The target is Immunity protein 53 from Bacteroidota.

Target sequence: MNNIFEWLVNWFNSNCDGDWEHENGIKIYTVSNPGWFISIGLRDTPLEDKIIESELIEKSDDDWYFYGIKSAKFEASGDTNKLIFLLTKFKELVEAAATERL

Starting antibody Fv, numbered sequentially along each chain: VH: QVKLVESGGGVVQPGRSLRLSCEASGFFIGFSNMHWVRQAPGKGLEWVAVIRYEEDEKYYADSVKGRFTISRDNSKNTVFMQMDSLRAEDTAVYYCHRFRERYKSARDYWGQGTLVTVSS VL: DIQMTQSPSTLSASVGDRVTITCRASQFIYNYLAWYQQKPGKAPKLLIYKASRLHSGVPSRFSGSGSETHFTLTISSLQPDDVATYYCQEYDSSVWTFGQGTKVEIK

The two are predicted to dock like this:
């Protein structure tokens, strides 16, 4: 649990350069379903041009999620138990796209 | 905005030491690779050293290995270069330099330089 | 260490001329090459990175091409403001190397 948030902090810090963090950000908040919503800015990252079409995966009222990438943003939502899962999906996308030597 | 300011240059005799400083503003140096580049009067640019994002990784040009040490103090947002056993051929303007290739852009910043003169 | 060989050492041309500067690496550097412009008494300014990408704010008359070991900087129409010394620089690894420079003059 702490590992995914530590990863997210390190990913964000590694992108900060005095300019990037003013055009990009991370938002995590609750929705009334109940559940979670995540928005992560991807401008000037390897994921900027990525497009992943969002599709709702719903197994029950208590087991649902979606995520995607569009317009240089990762956006995701899921039920109350999906926060770690959705952040892990983001990590997987970042790692799959990463080939940087910086 | 992002700014780099070098200091600590001066005139010294061969064999002596100087410590250069590069004070950064507008970004945190702990998340950046920071470089020193020098230019002897009337000559071209020569890369000297880097301290990488991972604080302990340091690399040097062969011409300065064993004599120069790059370091940083994140609490002062400052990069240093300790220059020992100075030689006449170390006479140059020393620039602090930051370069980062991003996905669709680059970040490139230079200080204005500080002059080091090594002469008797 | 990688050696960067730049030519010519000095280039004299008229305003409006097409100017080409070449840079050759002693080993494979892919496209990790930058071009810098430096005027007397000033720090260098980045023109081109990743061999062919124009840095923000650089006039479109500047262009870069090449990959692997052979690279060129082209000024499509030389302007008086372009009088400067130009350097290529590889950034393939943790140890970097500049070319020796090309001084561009008018006339």
């Amino acid at each position: 649990m702490n590992n995914i948030f530590e990863w997210l902090v390190n990913w964000f810090n590694s992108n900060c350069d005095g300019d990037w963090e003013h055009e990009n950000g991370i938002k995590i908040y609750t929705v009334s379903n109940p559940g979670w919503f995540i928005s992560i800015g991807l401008r000037d990252t390897p994921l900027e041009d990525k497009i992943i079409e969002s599709e709702l995966i719903e197994k029950s009222d208590d087991d649902w999620y979606f995520y995607g990438i569009k317009s240089a943003k990762f956006e995701a939502s899921g039920d109350t138990n999906k926060l770690i899962f959705l952040l892990t999906k983001f990590k997987e996308l970042v790692e799959a796209a990463a080939t940087e030597r910086l | 905005q992002v700014k780099l300011v070098e200091s600590g240059g001066g005139v010294v005799q061969p064999g002596r030491s100087l410590r250069l400083s590069c004070e950064a503003s507008g970004f945190f140096i702990g998340f950046s690779n920071m470089h020193w580049v020098r230019q002897a009067p009337g000559k071209g640019l020569e890369w000297v050293a880097v301290i990488r994002y991972e604080e302990d990784e340091k690399y040097y040009a062969d011409s300065v290995k064993g004599r120069f040490t790059i370091s940083r103090d994140n609490s002062k947002n400052t990069v240093f270069m300790q220059m020992d056993s100075l030689r006449a051929e170390d006479t140059a303007v020393y620039y602090c330099h930051r370069f980062r290739e991003r996905y669709k852009s680059a970040r490139d910043y230079w200080g204005q330089g500080t002059l080091v003169t090594v002469s008797s | 260490d990688i050696q960067m060989t730049q030519s010519p050492s000095t280039l004299s041309a008229s305003v409006g001329d097409r100017v080409t500067i070449t840079c050759r690496a002693s080993q494979f550097i892919y496209n990790y090459l930058a071009w810098y412009q430096q005027k007397p008494g000033k720090a260098p300014k980045l023109l081109i990175y990743k061999a062919s990408r124009l840095h923000s704010g650089v006039p479109s008359r500047f262009s870069g091409s090449g990959s692997e070991t052979h690279f060129t900087l082209t000024i499509s129409s030389l302007q008086p403001d372009d009088v400067a010394t130009y350097y290529c620089q590889e950034y393939d690894s943790s140890v970097w190397t500049f070319g020796q420079g090309t001084k561009v003059e008018i006339k």

All structures and binding effects here are model predictions, so experiments could show something different.

## Design 1: VH Y103H

With VH Y103H, computed binding goes down relative to the starting design, which remains the running best. In CDR-H3, the tyrosine lies along the target loop formed by D44, T45, P46, E48 and D49. Histidine keeps the backbone hydrogen bond to D44 and the hydrogen bond to D49, but no longer rests against D49. The smaller ring probably covers this loop less well, even with the polar contacts intact.

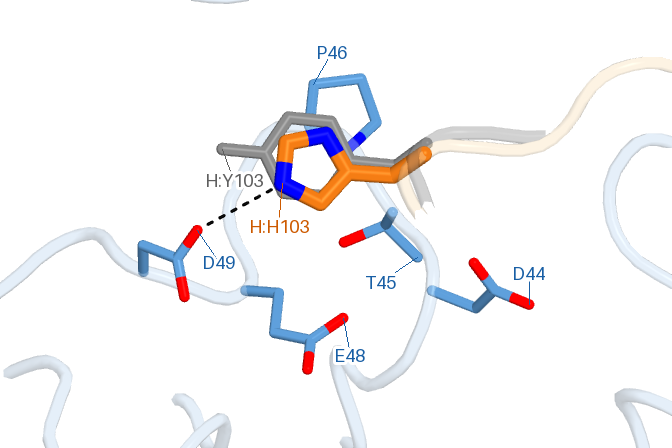
VH Y103H beside target D44, T45, P46, E48 and D49, with the old side chain in gray, the new one in orange and target residues in blue. In every panel, a dashed line is a polar contact in that particular model; only those that persist from model to model count as bonds in the text.

## Design 2: VH R102W

VH R102W is predicted to destabilize the complex severely. This CDR-H3 arginine forms salt bridges with target D17 and D44, hydrogen bonds to N15 and to the backbones of N15 and D44, and leans against W20 and D44. With tryptophan, the binder has no reliable predicted placement. A rigid, neutral ring seems a poor substitute for a charged group that ties two parts of the target together.

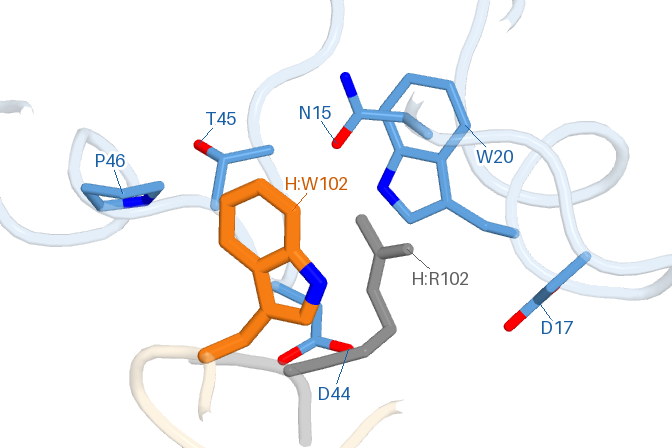
VH R102W with target N15, D17, W20, D44, T45 and P46.

## Design 3: VH R102G

Computed binding falls sharply with VH R102G. Glycine removes the side chain that reaches target N15, D17, W20 and D44, and the binding mode again becomes uncertain. Since having no side chain is also costly, the tryptophan result is unlikely to be a matter of crowding alone. The arginine's own interactions appear to be needed.

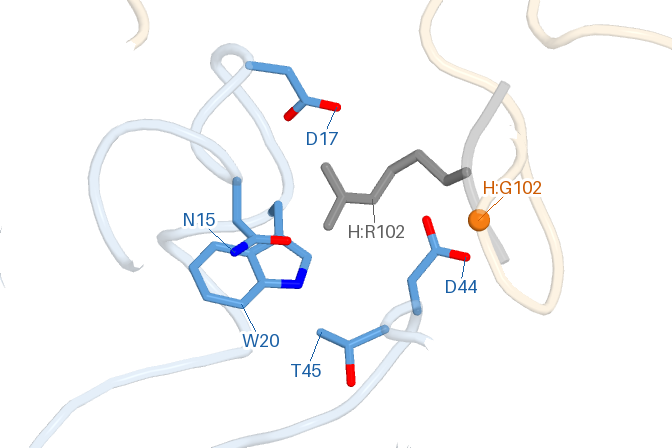
VH R102G with target N15, D17, W20, D44 and T45.

## Design 4: VH R107H

VH R107H brings a large drop in computed binding. The arginine, also in CDR-H3, sits against target D17 and forms salt bridges with D17, D19 and D44. The histidine variant cannot be placed on the target with confidence. Histidine is shorter and mostly uncharged at neutral pH, so it probably cannot span or compensate this cluster of aspartates.

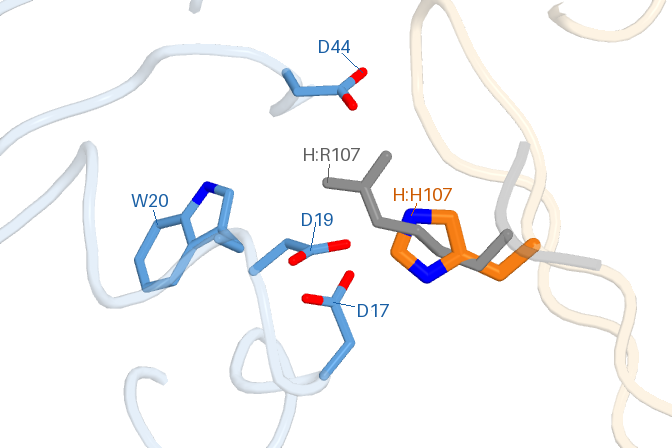
VH R107H with target D17, D19, W20 and D44.

## Design 5: VL Y32H

VL Y32H leaves computed binding about where it is, and the starting design stays the running best. The CDR-L1 tyrosine rests against target R101, near the end of the target chain, whereas histidine makes no consistent contact. An aromatic ring can pair well with arginine, but this particular pairing appears to contribute little.

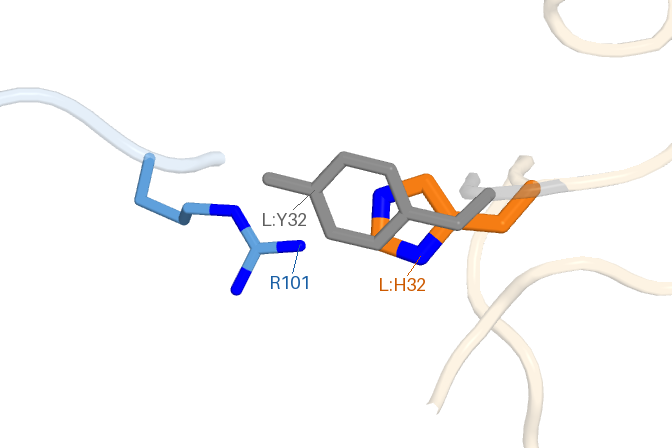
VL Y32H with target R101.

## Design 6: VH E101D

VH E101D is predicted to destabilize the complex. The CDR-H3 glutamate only grazes target L102, and aspartate has no lasting contact with the target. The edit keeps the negative charge while shortening the side chain by a methylene. Reduced reach may matter, although so faint a contact does not fully explain the drop.

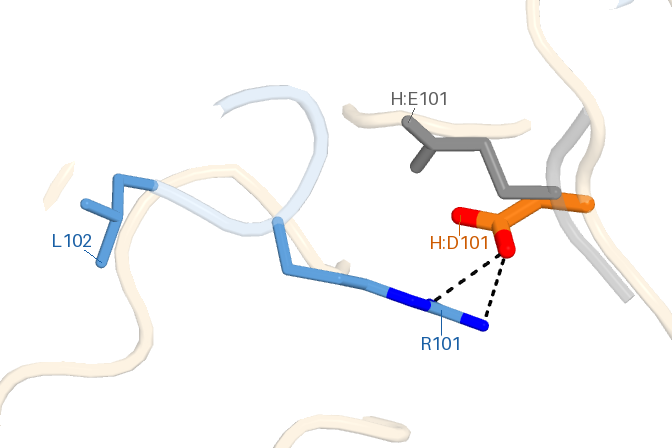
VH E101D with target R101 and L102.

## Design 7: VH K104Y

Computed binding goes down steeply with VH K104Y. The CDR-H3 lysine lies against target E48 and forms salt bridges with E48 and D49, while its backbone hydrogen bonds to D44. With tyrosine, the prediction settles on no dependable arrangement. The likely cause is the loss of a flexible positive charge beside neighboring acids, which a neutral ring cannot balance.

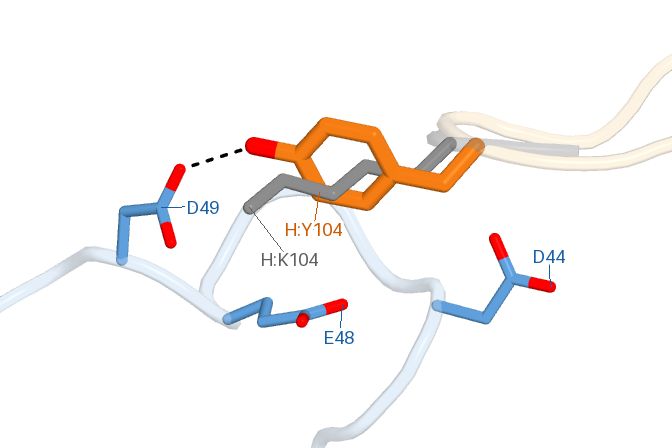
VH K104Y with target D44, E48 and D49.

## Design 8: VH R102T

VH R102T is predicted to destabilize the complex greatly. Once more, the arginine's network with target N15, D17, W20 and D44 gives way to an uncertain binding mode. Threonine can hydrogen bond, but it is short and uncharged. Together with tryptophan and glycine, it suggests that this position needs long reach and positive charge, which neither bulk nor simple polarity replaces.

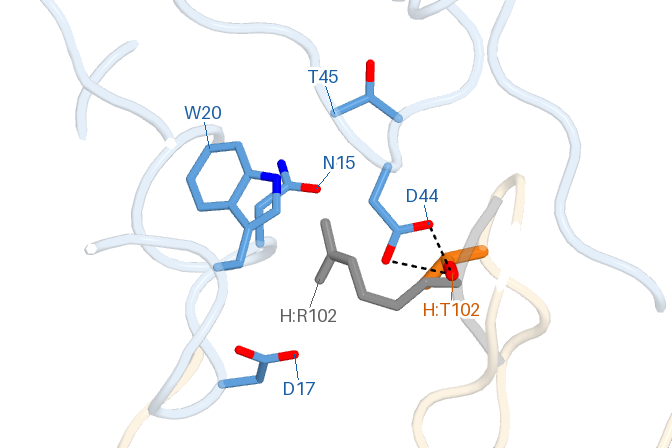
VH R102T with target N15, D17, W20, D44 and T45.

## Design 9: VH F27Y

VH F27Y makes no appreciable difference to computed binding and is not carried forward. In CDR-H1, phenylalanine brushes target D17 and G18, while tyrosine sits more firmly against D17. The added hydroxyl gains no hydrogen bond to the target, and the closer contact alone seems to bring no net benefit.

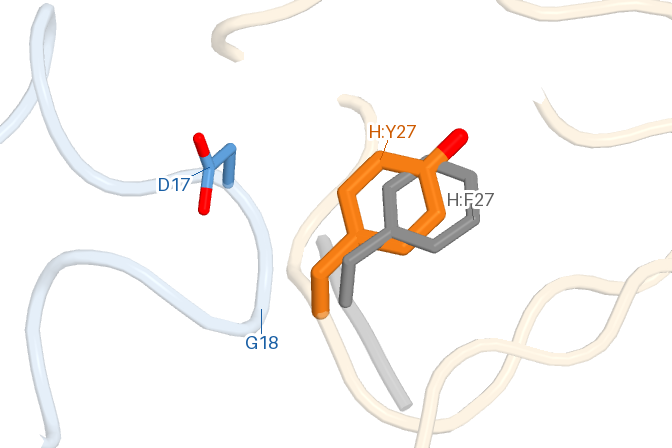
VH F27Y with target D17 and G18.

## Design 10: VL Y32I

Computed binding holds steady with VL Y32I. The branched, nonpolar isoleucine gives up the tyrosine's contact with target R101 and finds no regular partner of its own. As with histidine, the lack of a penalty suggests that the interface does not depend on this ring.

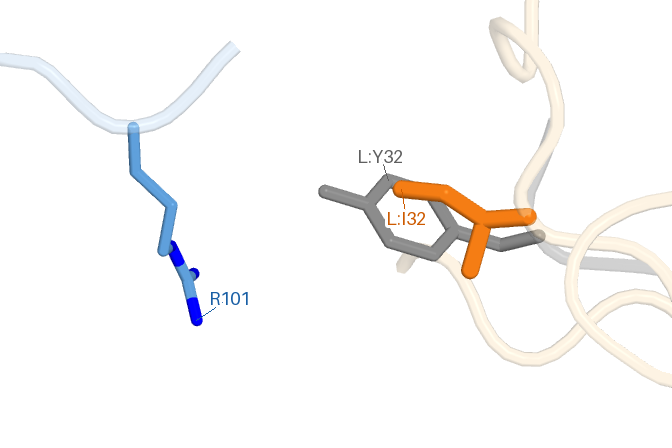
VL Y32I with target R101.

## Design 11: VH R100N

With VH R100N, computed binding goes down. The CDR-H3 arginine hydrogen bonds to the backbone of target S14, in a helix, while the shorter asparagine makes no sustained contact.

The binder also shifts on the target. VH F31 leaves target N13, and VH R98 loses both its close fit against target D17 and its hydrogen bond to that residue's backbone. In exchange, VH V2 meets target D17, and VH F28 rests against target N10 and forms a backbone-to-backbone hydrogen bond with N13. The arginine may therefore help hold the binder in register, and the replacement contacts apparently do not make up for its loss.

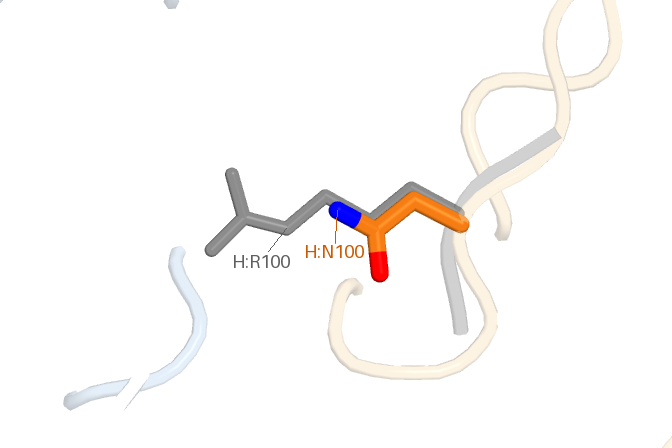
VH R100N with the old binder overlaid on the new pose, where no target residue is near enough to be drawn.

## Design 12: VL Y32E

VL Y32E is essentially neutral for computed binding. Glutamate could in principle form a salt bridge with target R101, but it loses the tyrosine's contact and establishes none. Histidine, isoleucine and glutamate all behave alike here, so the position looks tolerant. Placing an opposite charge nearby does not guarantee an ion pair.

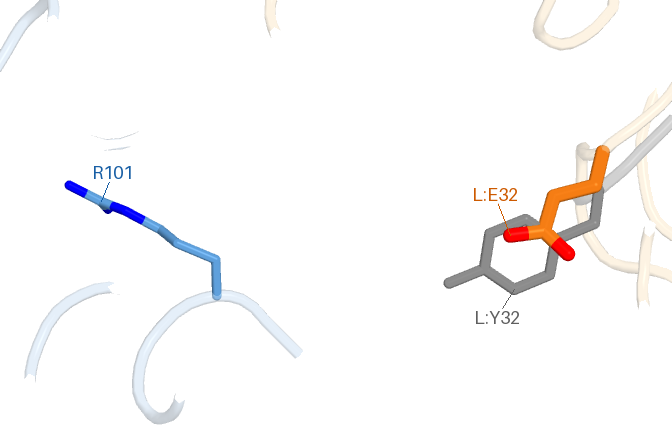
VL Y32E with target R101.

## Design 13: VH G26Y

Computed binding is effectively unchanged by VH G26Y, so the starting design is still the running best. Glycine at this CDR-H1 position only skims target G18, and tyrosine does the same. The position seems to lie at the rim of the interface, where a large ring fits without finding useful target surface.

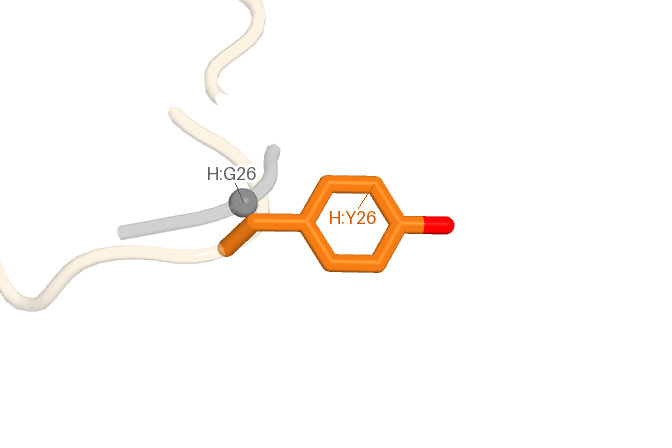
VH G26Y, with no target residue close enough to appear.

## Design 14: VH F31L

VH F31L is predicted to destabilize the complex. The CDR-H1 phenylalanine rests against target N13 in the helix. Leucine touches both N13 and S14, and VH F27 settles against target D17, so the contacts offer no obvious reason for the loss. A flat aromatic ring may suit this helix surface, or support its own loop, better than a branched side chain.

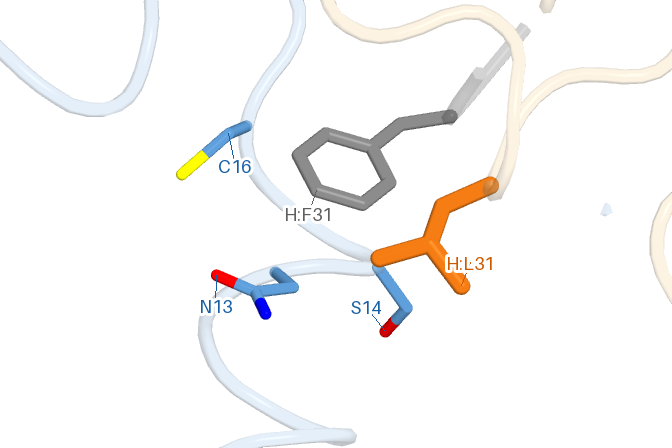
VH F31L with target N13, S14 and C16.

## Design 15: VH E101L

With VH E101L, computed binding goes up, and this design becomes the running best. Where glutamate only grazes target L102, leucine nestles against it. Elsewhere, VH F27 comes against target D17, VH F31 reaches target S14, and the backbone of VL Y91 hydrogen bonds to target R101. VH R102 gives up its salt bridge with target D44 but keeps its other contacts.

A nonpolar side chain is a natural partner for leucine, and the edit also removes a negative charge from a loop facing an acidic surface. Either could contribute. Both readings are compatible with the aspartate variant, which keeps the charge and loses touch with target L102.

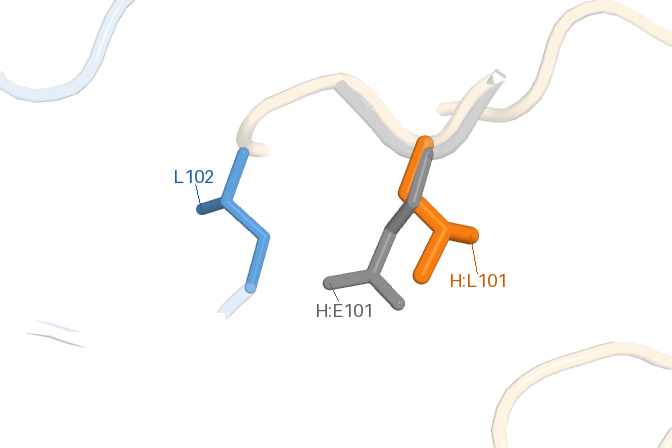
VH E101L with target L102.

## Design 16: VH Y103H

Added to the running best, which now carries VH E101L, VH Y103H lowers computed binding by a large margin. Histidine retains the hydrogen bonds to target D44 and D49 but no longer lies against E48 or D49. The losses also spread: VH L101 parts from target L102, and the backbones of VL Y91 and VL D92 lose their hydrogen bonds to target R101. The penalty is greater than in design 1, perhaps because the full tyrosine ring helps position the binder for those contacts at the end of the target chain.

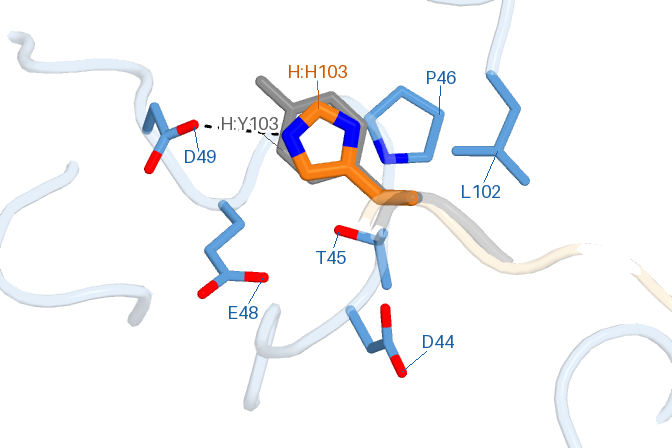
VH Y103H with target D44, T45, P46, E48, D49 and L102.

## Design 17: VH R102W

On the same background, VH R102W is predicted to destabilize the complex severely. The arginine here lacks its salt bridge to target D44, but still pairs with D17, hydrogen bonds to N15 and the D44 backbone, and leans against W20. Tryptophan again leaves the binder's placement unresolved. The arginine appears to remain an anchor even with the added leucine next door.

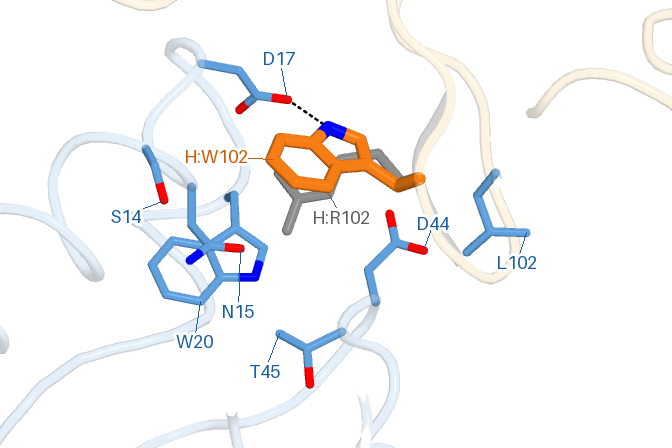
VH R102W with target S14, N15, D17, W20, D44, T45 and L102.

## Design 18: VH Y109D

VH Y109D is predicted to stabilize the complex, and it joins VH E101L in the running best. The CDR-H3 tyrosine hydrogen bonds to target D19, whereas aspartate has no persistent target contact. Meanwhile, VH R100 comes to rest against target D17. Trading a hydrogen bond for a negative charge near an acidic patch would ordinarily look unfavorable, and the contacts do not clearly explain the gain. A small adjustment of CDR-H3 is one possibility.

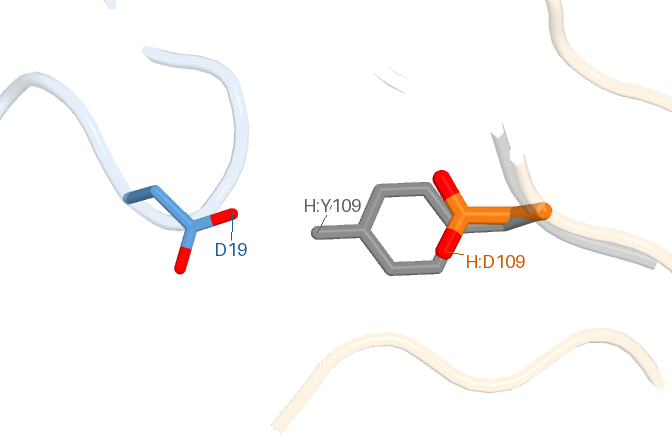
VH Y109D with target D19.

## The overall best design

The overall best is VH E101L+Y109D, with VL unchanged. Its computed binding is higher than that of the starting design, and its interface is predicted with confidence.

Final sequence: VH: QVKLVESGGGVVQPGRSLRLSCEASGFFIGFSNMHWVRQAPGKGLEWVAVIRYEEDEKYYADSVKGRFTISRDNSKNTVFMQMDSLRAEDTAVYYCHRFRLRYKSARDDWGQGTLVTVSS VL: DIQMTQSPSTLSASVGDRVTITCRASQFIYNYLAWYQQKPGKAPKLLIYKASRLHSGVPSRFSGSGSETHFTLTISSLQPDDVATYYCQEYDSSVWTFGQGTKVEIK

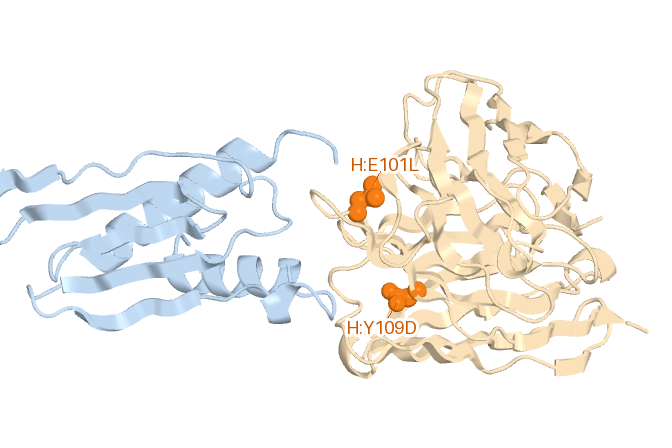
The whole final complex, with the target in pale blue, the binder in pale orange and the side chains that differ from the start as orange spheres.

## What the target wants from a binder

The predictions favor a CDR-H3 that presents long, positive side chains to the target's acidic loops. VH R102 reaches target N15, D17, W20 and D44, VH R107 pairs with target D17, D19 and D44, and VH K104 pairs with target E48 and D49. Every replacement tried at these positions sharply lowers computed binding, so avoid shortening or neutralizing them. Arginine is also preferred over asparagine at VH 100, beside target S14.

Around these charges, the predictions favor tyrosine over histidine at VH 103, along the target loop from D44 to D49, and phenylalanine over leucine at VH 31, against the helix. At VH 101, nonpolar leucine suits target L102 better than either acid. Aspartate is favored over tyrosine at VH 109, for unclear reasons, so negative charge need not be avoided everywhere.

VH R98, VH S105, VL Y91 and VL D92 also hydrogen bond to the target, but their importance is untested. VH G26, VH F27 and VL Y32 accept the edits tried without a predicted gain. Extra contact is not enough in itself: the predictions favor keeping the charged anchors and VH Y103 intact while refining the positions beside them.